Nanobody design against a DUF3168 domain-containing protein

The target is a DUF3168 domain-containing protein from an Omnitrophica bacterium.

Target sequence: MSDSSDVDAAVVTKLSGDATLMALMTDGVFMDISASGETKFVIVSQMAHEDDYVFDGRVWETFTYLIKAVDRSTSGATVKTAAARIDTLLQDVALTITGYGHLLTRRTERVRYTEVDSVDQDIRWQHRGGMYQVVVAPTS

Starting nanobody, numbered sequentially along the chain like the target: QVQLQESGGGLVQAGGSLRLSCVASGRTLSELFLVWFRQAPGKERKFVAAINGDFIKYAESVKGRFTISRDNAKNTVHLQMNSLKPEDTAVYYCHSLDLDTMRQYWGKGTQVTVSS

A model of the two together, with the target as the first chain:
């Protein structure tokens, strides 16, 4: 049985391997949280993993990811461009995933907001991206 | 809406062959994750084989004997069933997941009977 960490890895690899996106998000792609000191990065968070049974068989699986560009700035311009690039890389694009056949990736919701830093209220964090559904079929 | 129509069932002697077809309409095959299930009398439906693009999967009980394939020009998926056994006797159902809408569709089924 394939593990959900392989789907995570495929998403992260797809994003981190793109030179255009990495030029915008110079600190890289992180699962869930960034390291201390990062100011321009992409966050990938698995929000849900559902097994879709038809009768006694697990025939496909659905993953829901929050994927967003994050930038320490009072302007949303960089994250707007990065979020558009993320969508180009993922929407209707095949992924190579160990242990799975890839069926579909699509954005189901757009996400945008400004966060006030919890320590320094003069600092703003821009967030922009989407919720992405990844549908796969296990090879075993 | 997606419509699925199975054909090709019938009566065959053990060791024989049949070829089932499932014609889809309303979507192209690339937009469908298409699955064959079968249901023996008094049993629940069981997975047989699945196809989408180059992805193909078989149940262990049919590997090496059944081959799933596609004919994009006719928007049809085939299940070639060789070396048939009496335990393959079932109604065979074509099922699809429409990858655009995530809705599921079922055909009406086609009977396969394998006599010993």
């Amino acid at each position: 049985m394939s593990d959900s960490s392989d789907v995570d890895a495929a998403v992260v690899t797809k994003l981190s391997g793109d030179a255009t996106l990495m030029a915008l998000m110079t600190d890289g792609v992180f699962m869930d949280i960034s390291a201390s000191g990062e100011t321009k990065f992409v966050i990938v968070s698995q929000m849900a993993h559902e097994d879709d049974y038809v009768f006694d068989g697990r025939v496909w699986e659905t993953f829901t990811y929050l994927i967003k560009a994050v930038d320490r700035s009072t302007s949303g311009a960089t994250v707007k461009t990065a979020a558009a690039r993320i969508d180009t890389l993922l929407q209707d694009v095949a992924l190579t995933i160990t242990g799975y056949g890839h069926l579909l990736t699509r954005r189901t919701e757009r996400v945008r907001y400004t966060e006030v830093d919890s320590v320094d209220q003069d600092i703003r964090w821009q967030h922009r991206g989407g919720m992405y559904q990844v549908v796969v079929a296990p090879t075993s | 809406q997606v419509q699925l129509q199975e054909s090709g069932g019938g009566l065959v002697q053990a060791g024989g062959s049949l070829r089932l077809s499932c014609v889809a309409s309303g979507r192209t095959l690339s937009e469908l994750f298409l699955v064959w299930f079968r249901q023996a009398p008094g049993k629940e439906r069981k997975f047989v084989a699945a196809i989408n693009g180059d992805f193909i999967k078989y149940a262990e009980s049919v590997k090496g004997r059944f081959t799933i394939s596609r004919d994009n020009a006719k928007n049809t998926v085939h299940l070639q069933m060789n070396s048939l056994k009496p335990e393959d006797t079932a109604v065979y159902y074509c099922h699809s997941l429409d990858l655009d809408t995530m809705r599921q569709y079922w055909g009406k089924g086609t009977q396969v009977t394998v006599s010993s």

All structures and outcomes here are model predictions, and none comes from an experiment.

Trial 1 is L97I, which gives a far poorer predicted binder. In the parent sequence (the best design so far, here the starting one), Leu97 of CDR3 lies against Trp60 on a strand of the target. With isoleucine, the nanobody has no reliable placement. The two side chains are equal in size and similarly hydrophobic, but isoleucine branches closer to the backbone, so this spot may be sensitive to exact shape. The swap is dropped.

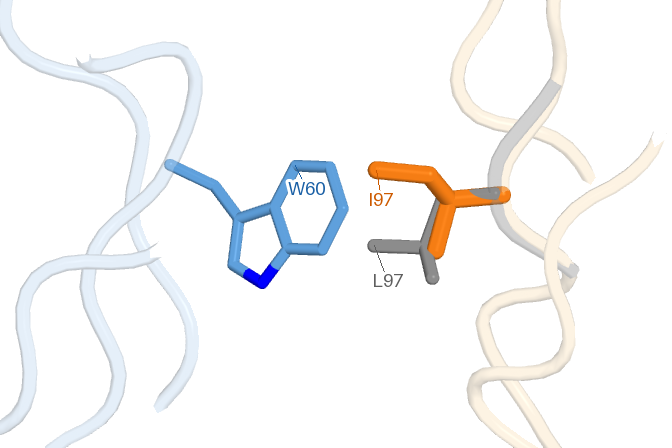
L97I overlaid on the parent's pose beside target Trp60, with the old side chain gray, the new one orange and target residues blue. Each close-up shows one of several predicted models, with close polar atoms joined by dashes; only those that persist from model to model count as bonds in the text.

In trial 2, F33I + D100W + M102W comes out far behind in the prediction. The parent's Phe33, in CDR1, covers a hydrophobic patch made of target Val59, Trp60, Leu103 and Ala137. In CDR3, the backbone of Asp100 hydrogen-bonds to target Arg106, and Met102 rests on target Val135. The variant has no dependable pose. Losing the broad ring at 33 or crowding CDR3 with two tryptophans could each be responsible, and none of the swaps is kept.

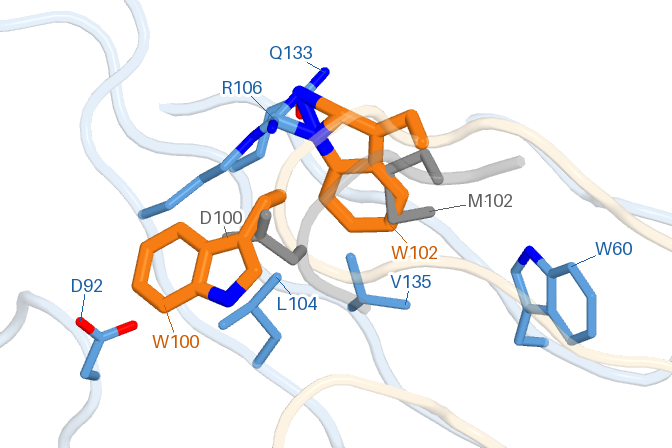
M102W and D100W, shown with target Trp60, Leu104, Arg106 and Val135.

Trial 3, N52R + L97F + D100Y, is also a much poorer predicted binder. Asn52 of CDR2 normally sits against target Leu103, while Leu97 and Asp100 meet target Trp60 and Arg106. All three replacements are bulkier, and the arginine brings a charge to a hydrophobic neighbor. No convincing complex emerges to show which change matters, and the parent sequence stays.

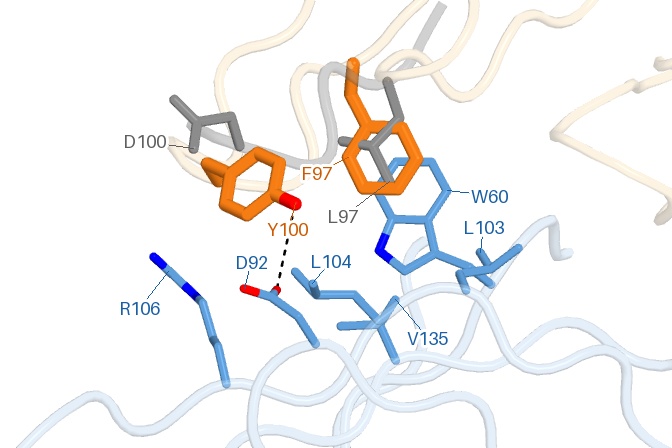
D100Y and L97F, with target Trp60, Leu103, Arg106 and Val135 among the residues drawn.

Trial 4 tries M102T and falls far behind in the prediction. Methionine's long, flexible side chain reaches target Val135, whereas the threonine variant cannot be placed with any certainty. Threonine is shorter, branched and more polar, and plausibly cannot cover the same nonpolar surface. Met102 is retained.

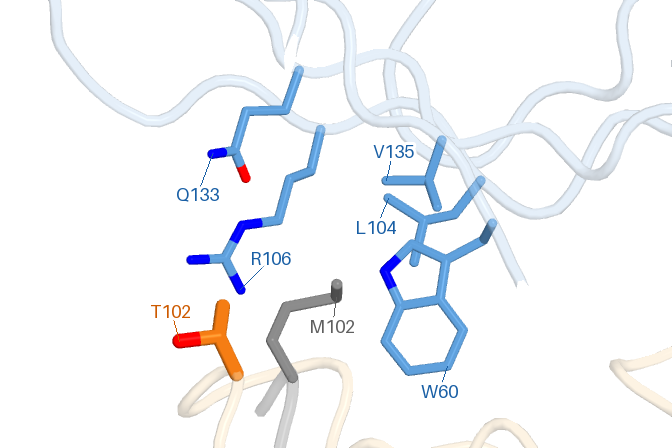
M102T near target Trp60, Leu104, Arg106 and Val135.

Trial 5, N52H, yields a better predicted binder. The CDR2 residue touches target Leu103 both before and after the swap, so no new partner accounts for the gain. A flat imidazole ring may simply cover the leucine better than a small amide does, while remaining polar enough to face solvent. His52 joins the parent sequence.

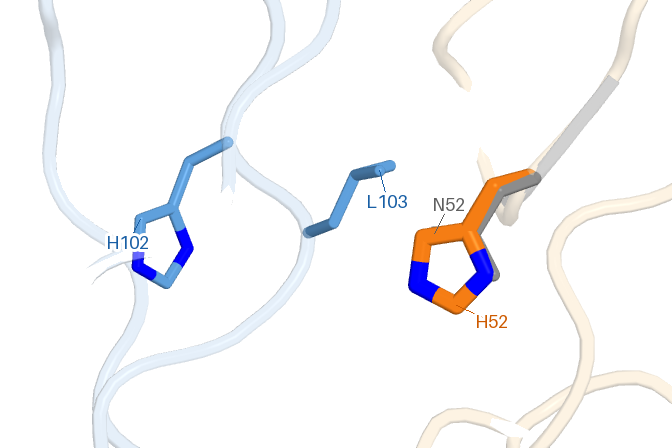
N52H beside target His102 and Leu103.

With D100Y in trial 6, the prediction is about level with the parent. Tyr100 keeps the hydrogen bond to target Arg106, which makes sense because the bond uses the nanobody's backbone and needs no particular side chain. Elsewhere, the nanobody's Lys57 picks up a contact with target Ser140, to no clear benefit. The result makes D100Y a less likely culprit in trial 3, although the parent differed there. The swap is not carried forward.

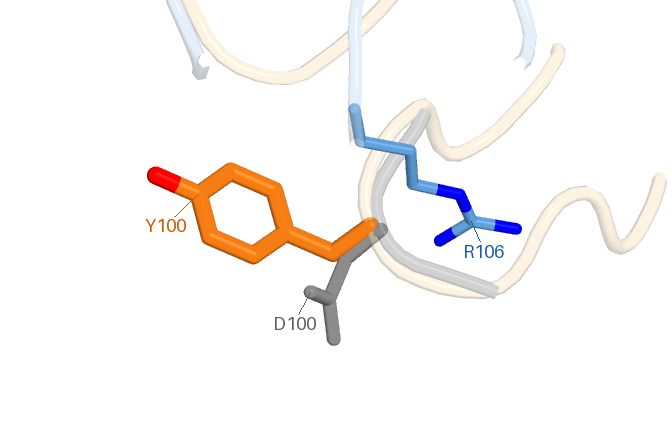
D100Y next to target Arg106.

Trial 7 makes the swap F55Y and leaves predicted binding essentially unchanged. The nanobody's Phe55, in CDR2, lies on target Gly101 and Ala137. Tyrosine keeps both, extends to target Pro138 and Thr139, and hydrogen-bonds to the backbone of Pro138. Meanwhile the nanobody's Lys57 loses its contact with Thr139. The gains may be offset by that loss, or by the cost of taking a hydroxyl out of water. Extra contacts do not necessarily improve a design, and Phe55 stays.

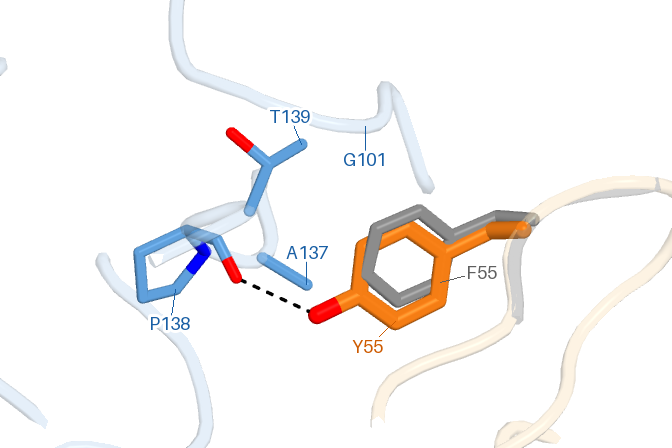
F55Y with target Gly101, Ala137, Pro138 and Thr139.

Trial 8 combines F55H + K57R + L99K, and the result is a far poorer predicted binder. In the parent, Phe55 covers target Gly101 and Ala137, Lys57 of CDR2 hydrogen-bonds to the backbone of target Pro138, and Leu99 of CDR3 leans on target Leu103. The variant finds no trustworthy binding position. Two hydrophobic side chains become polar or charged at once, which is a plausible cause, but their effects cannot be separated from that of K57R. The set is discarded.

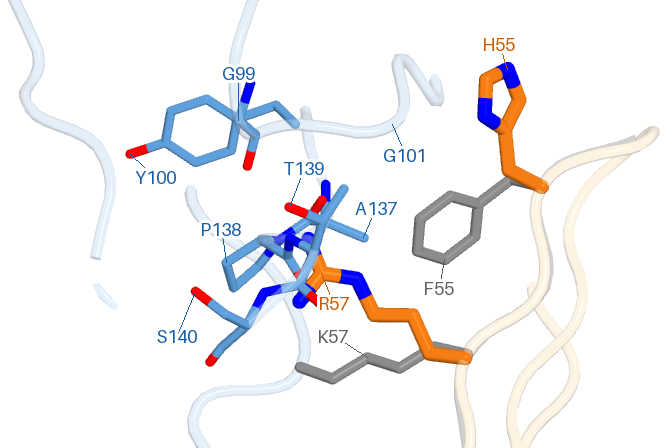
K57R and F55H overlaid on the parent's pose, near target Gly101, Ala137, Pro138 and Thr139.

In trial 9, F55W + L99N + D100N lands far behind the parent in the prediction. Tryptophan puts a larger ring system where the nanobody meets target Gly101 and Ala137. Asparagine at 99 replaces the hydrophobic partner of target Leu103, and asparagine at 100 removes a negative charge near target Arg106. The model settles on no pose, so the damage cannot be assigned to one swap, and the parent is unchanged.

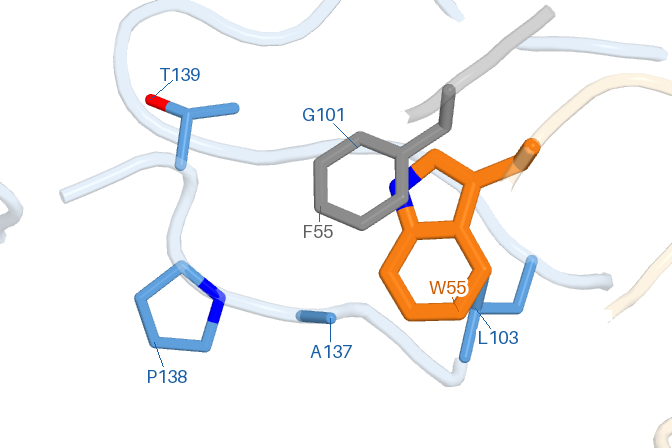
F55W with target Gly101, Leu103, Ala137, Pro138 and Thr139.

Trial 10 tests L97Y, which is a much poorer predicted binder. An aromatic ring might seem a natural partner for target Trp60, yet the leucine's contact gives way to an uncertain placement of the whole nanobody. Together with L97I, this suggests a snug space that suits leucine's shape and accepts neither different branching nor a large ring. Leu97 remains.

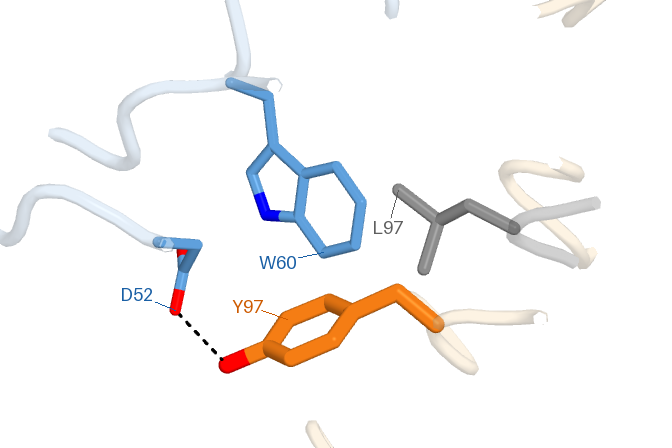
L97Y near target Asp52 and Trp60.

For trial 11 the swaps are F33T + H95V + L99F, and the design comes out far behind in the prediction. Threonine is much too small to span the patch that Phe33 covers. His95, at the base of CDR3, only grazes target Val54 and Trp60 in the parent, and phenylalanine at 99 adds bulk against target Leu103. Loss of the ring at 33 is a reasonable suspect, as in trial 2, but there is no credible pose or single swap to confirm it. None of the three is adopted.

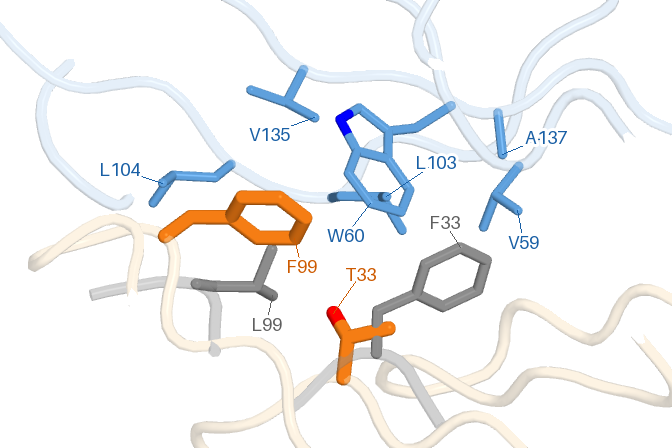
L99F and F33T, with target Val59, Trp60, Leu103 and Ala137 among the residues drawn.

Trial 12, F55Y + L97H + L99Y, produces a far poorer predicted binder. Its position on the target is unresolved. Since F55Y alone is neutral on this same parent, suspicion falls on the two CDR3 swaps. They replace the leucines facing target Trp60 and Leu103 with more polar, rigid rings, and either or both may fit badly. The parent sequence stands.

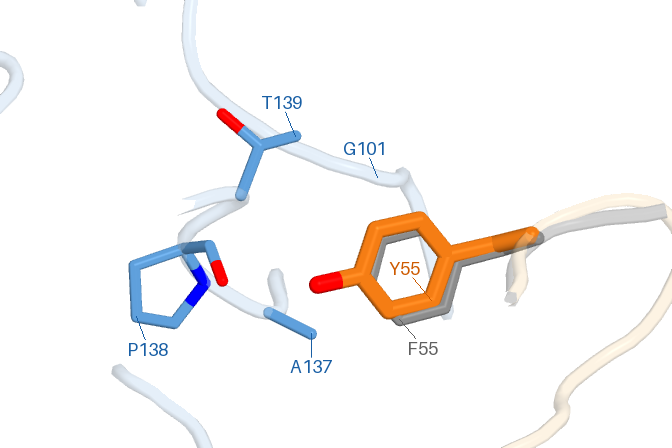
F55Y overlaid on the parent's pose, with target Gly101, Ala137, Pro138 and Thr139.

Trial 13 is V35R, and it ends up far behind in the prediction. Val35 of CDR1 makes only marginal contact with target Val59, and with arginine the complex is no longer well defined. The likely problem is a long, charged side chain in hydrophobic surroundings, where it would give up water without finding a compensating partner. The swap is rejected.

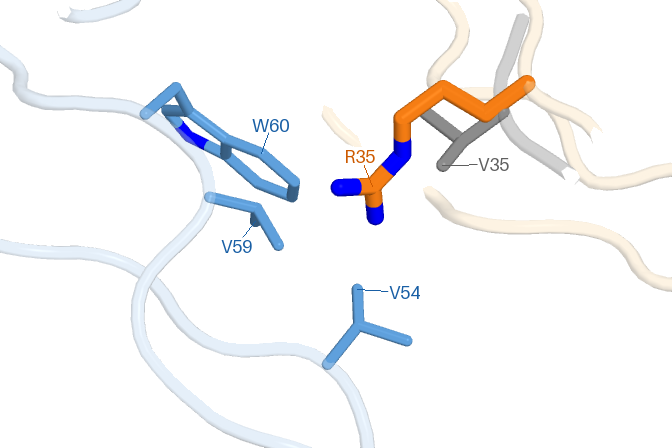
V35R beside target Val54, Val59 and Trp60.

In trial 14, F33Y + V35S + L97Y is a much poorer predicted binder. The first two swaps add hydroxyls near target Val59, and the third alters the contact with target Trp60. No reliable pose results. L97Y already has a similarly large effect alone, so this trial says little about tyrosine at 33 or serine at 35. All three are left out.

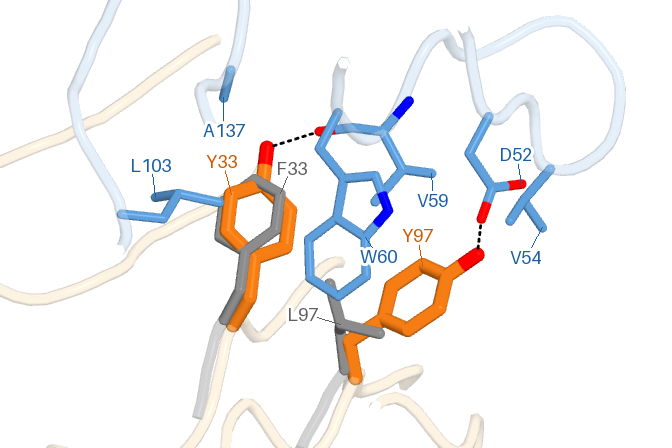
F33Y and L97Y, with target Val54, Val59, Trp60 and Leu103 among the residues drawn.

Trial 15 introduces Q104H, which trails the parent by a wide margin in the prediction. Gln104 of CDR3 lies against target Trp60, and the histidine variant has no clear docking position. Glutamine's flexible chain may settle along the indole in a way that a shorter, stiffer ring cannot, though the contacts do not establish this. Gln104 is kept.

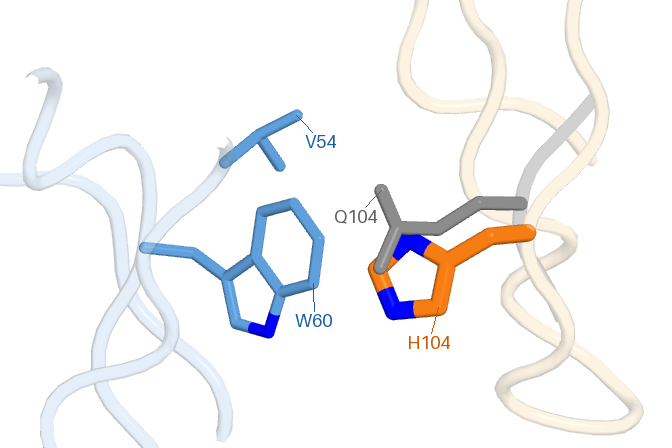
Q104H near target Val54 and Trp60.

Trial 16 tries V35M and comes out ahead in the prediction. Where valine hardly reaches target Val59, methionine packs against it. The nanobody's His95 also comes into firmer contact with target Val54, while its Lys57 loses touch with target Thr139. Methionine probably fills spare room with a flexible, uncharged chain. Arginine is long too, so the contrast with trial 13 suggests that the added reach needs to be hydrophobic. Met35 joins His52 in the parent sequence.

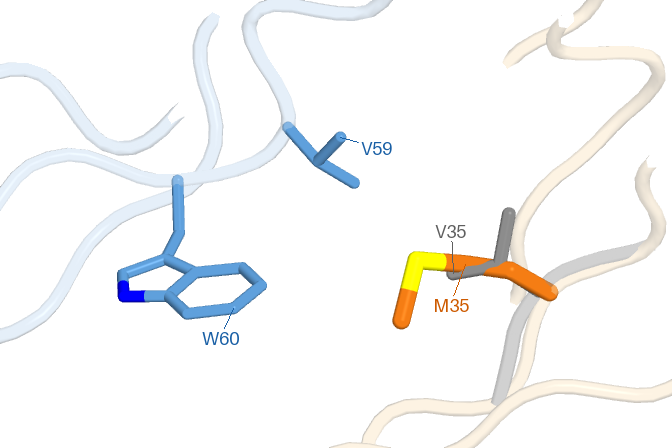
V35M beside target Val59 and Trp60.

Trial 17, K57T + L97V + L99W, gives a far poorer predicted binder. Threonine is probably too short for the hydrogen bond that Lys57 makes to the backbone of target Pro138. Valine brings isoleucine's early branching to the spot beside target Trp60, and tryptophan greatly enlarges the partner of target Leu103. The pose is too uncertain to interpret. The outcome fits the sensitivity of position 97 without isolating it, and the swaps are dropped.

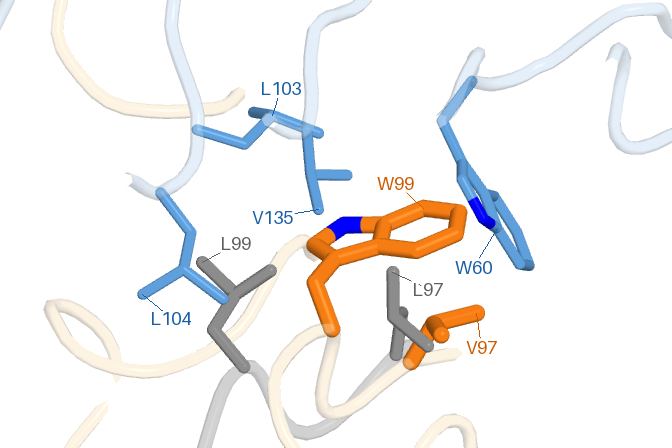
L99W and L97V overlaid on the parent's pose, with target Trp60, Leu103, Leu104 and Val135.

In trial 18, K57R + D100Q + R103E is a better predicted binder. Position 57 switches its hydrogen bond from the backbone of target Pro138 to that of target Arg58, and the nanobody's Phe55 gains a contact with Pro138. In this parent, Asp100 has both a backbone hydrogen bond and a salt bridge to target Arg106, whereas Gln100 only brushes that residue. The nanobody's position 103 has no persistent target contact as either arginine or glutamate. The CDR2 rearrangement may outweigh what is lost at Arg106, but the contacts do not fully explain the gain and no single swap can be credited. All three are carried forward.

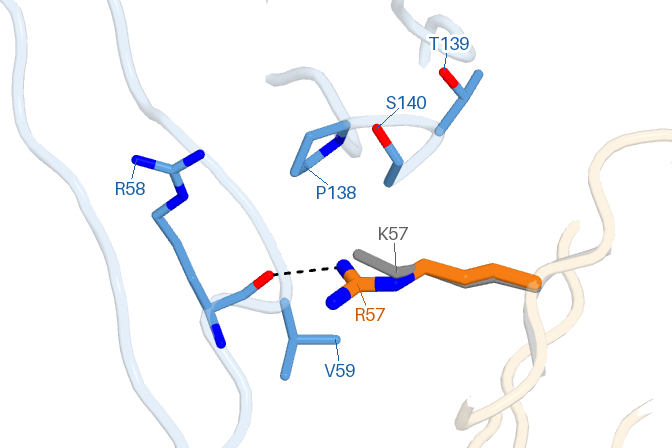
K57R with target Arg58, Val59, Pro138, Thr139 and Ser140.

The best design overall carries V35M + N52H + K57R + D100Q + R103E. It is a far better predicted binder than the starting nanobody, and its modelled interface is of moderate confidence.

Final sequence: QVQLQESGGGLVQAGGSLRLSCVASGRTLSELFLMWFRQAPGKERKFVAAIHGDFIRYAESVKGRFTISRDNAKNTVHLQMNSLKPEDTAVYYCHSLDLQTMEQYWGKGTQVTVSS

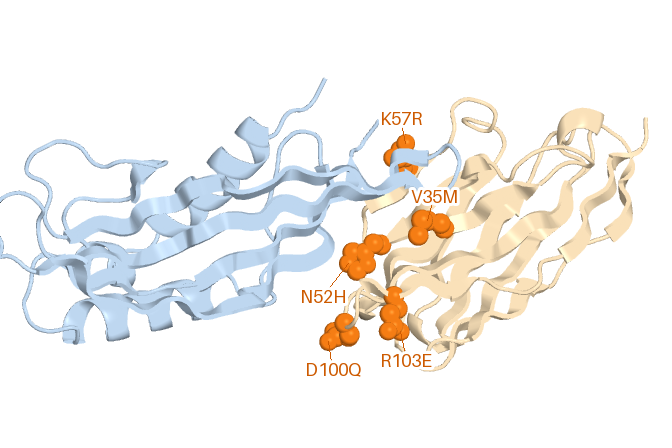
The final complex, with the target pale blue, the nanobody pale orange and the side chains that differ from the start as orange spheres.

For this target, the predictions favor close hydrophobic coverage of the strands bearing Val54, Val59, Trp60, Leu103, Val135 and Ala137. The nanobody's Phe33 spans the middle of that surface and Leu99 meets target Leu103. Every variant that changes either one falls far behind, though always alongside other swaps. Single swaps give firmer support to Leu97 and Gln104 against target Trp60, and to Met102 against target Val135. The framework also takes part, although it is never varied: the nanobody's Phe37, Arg45 and Trp106 gather around target Phe55, and its Lys46 and Phe47 meet target Asp56.

The favored changes are a long, flexible hydrophobic side chain at nanobody position 35, reaching target Val59, and a histidine at 52, against target Leu103. Position 55 accepts phenylalanine or tyrosine over target Gly101 and Ala137. Position 100 is comparatively tolerant, and its bonds to target Arg106 appear dispensable, while Arg57, Gln100 and Glu103 are supported only as a set. The predictions argue against arginine at 35, a short polar residue at 102, histidine at 104, and replacing Leu97 even with something as similar as isoleucine.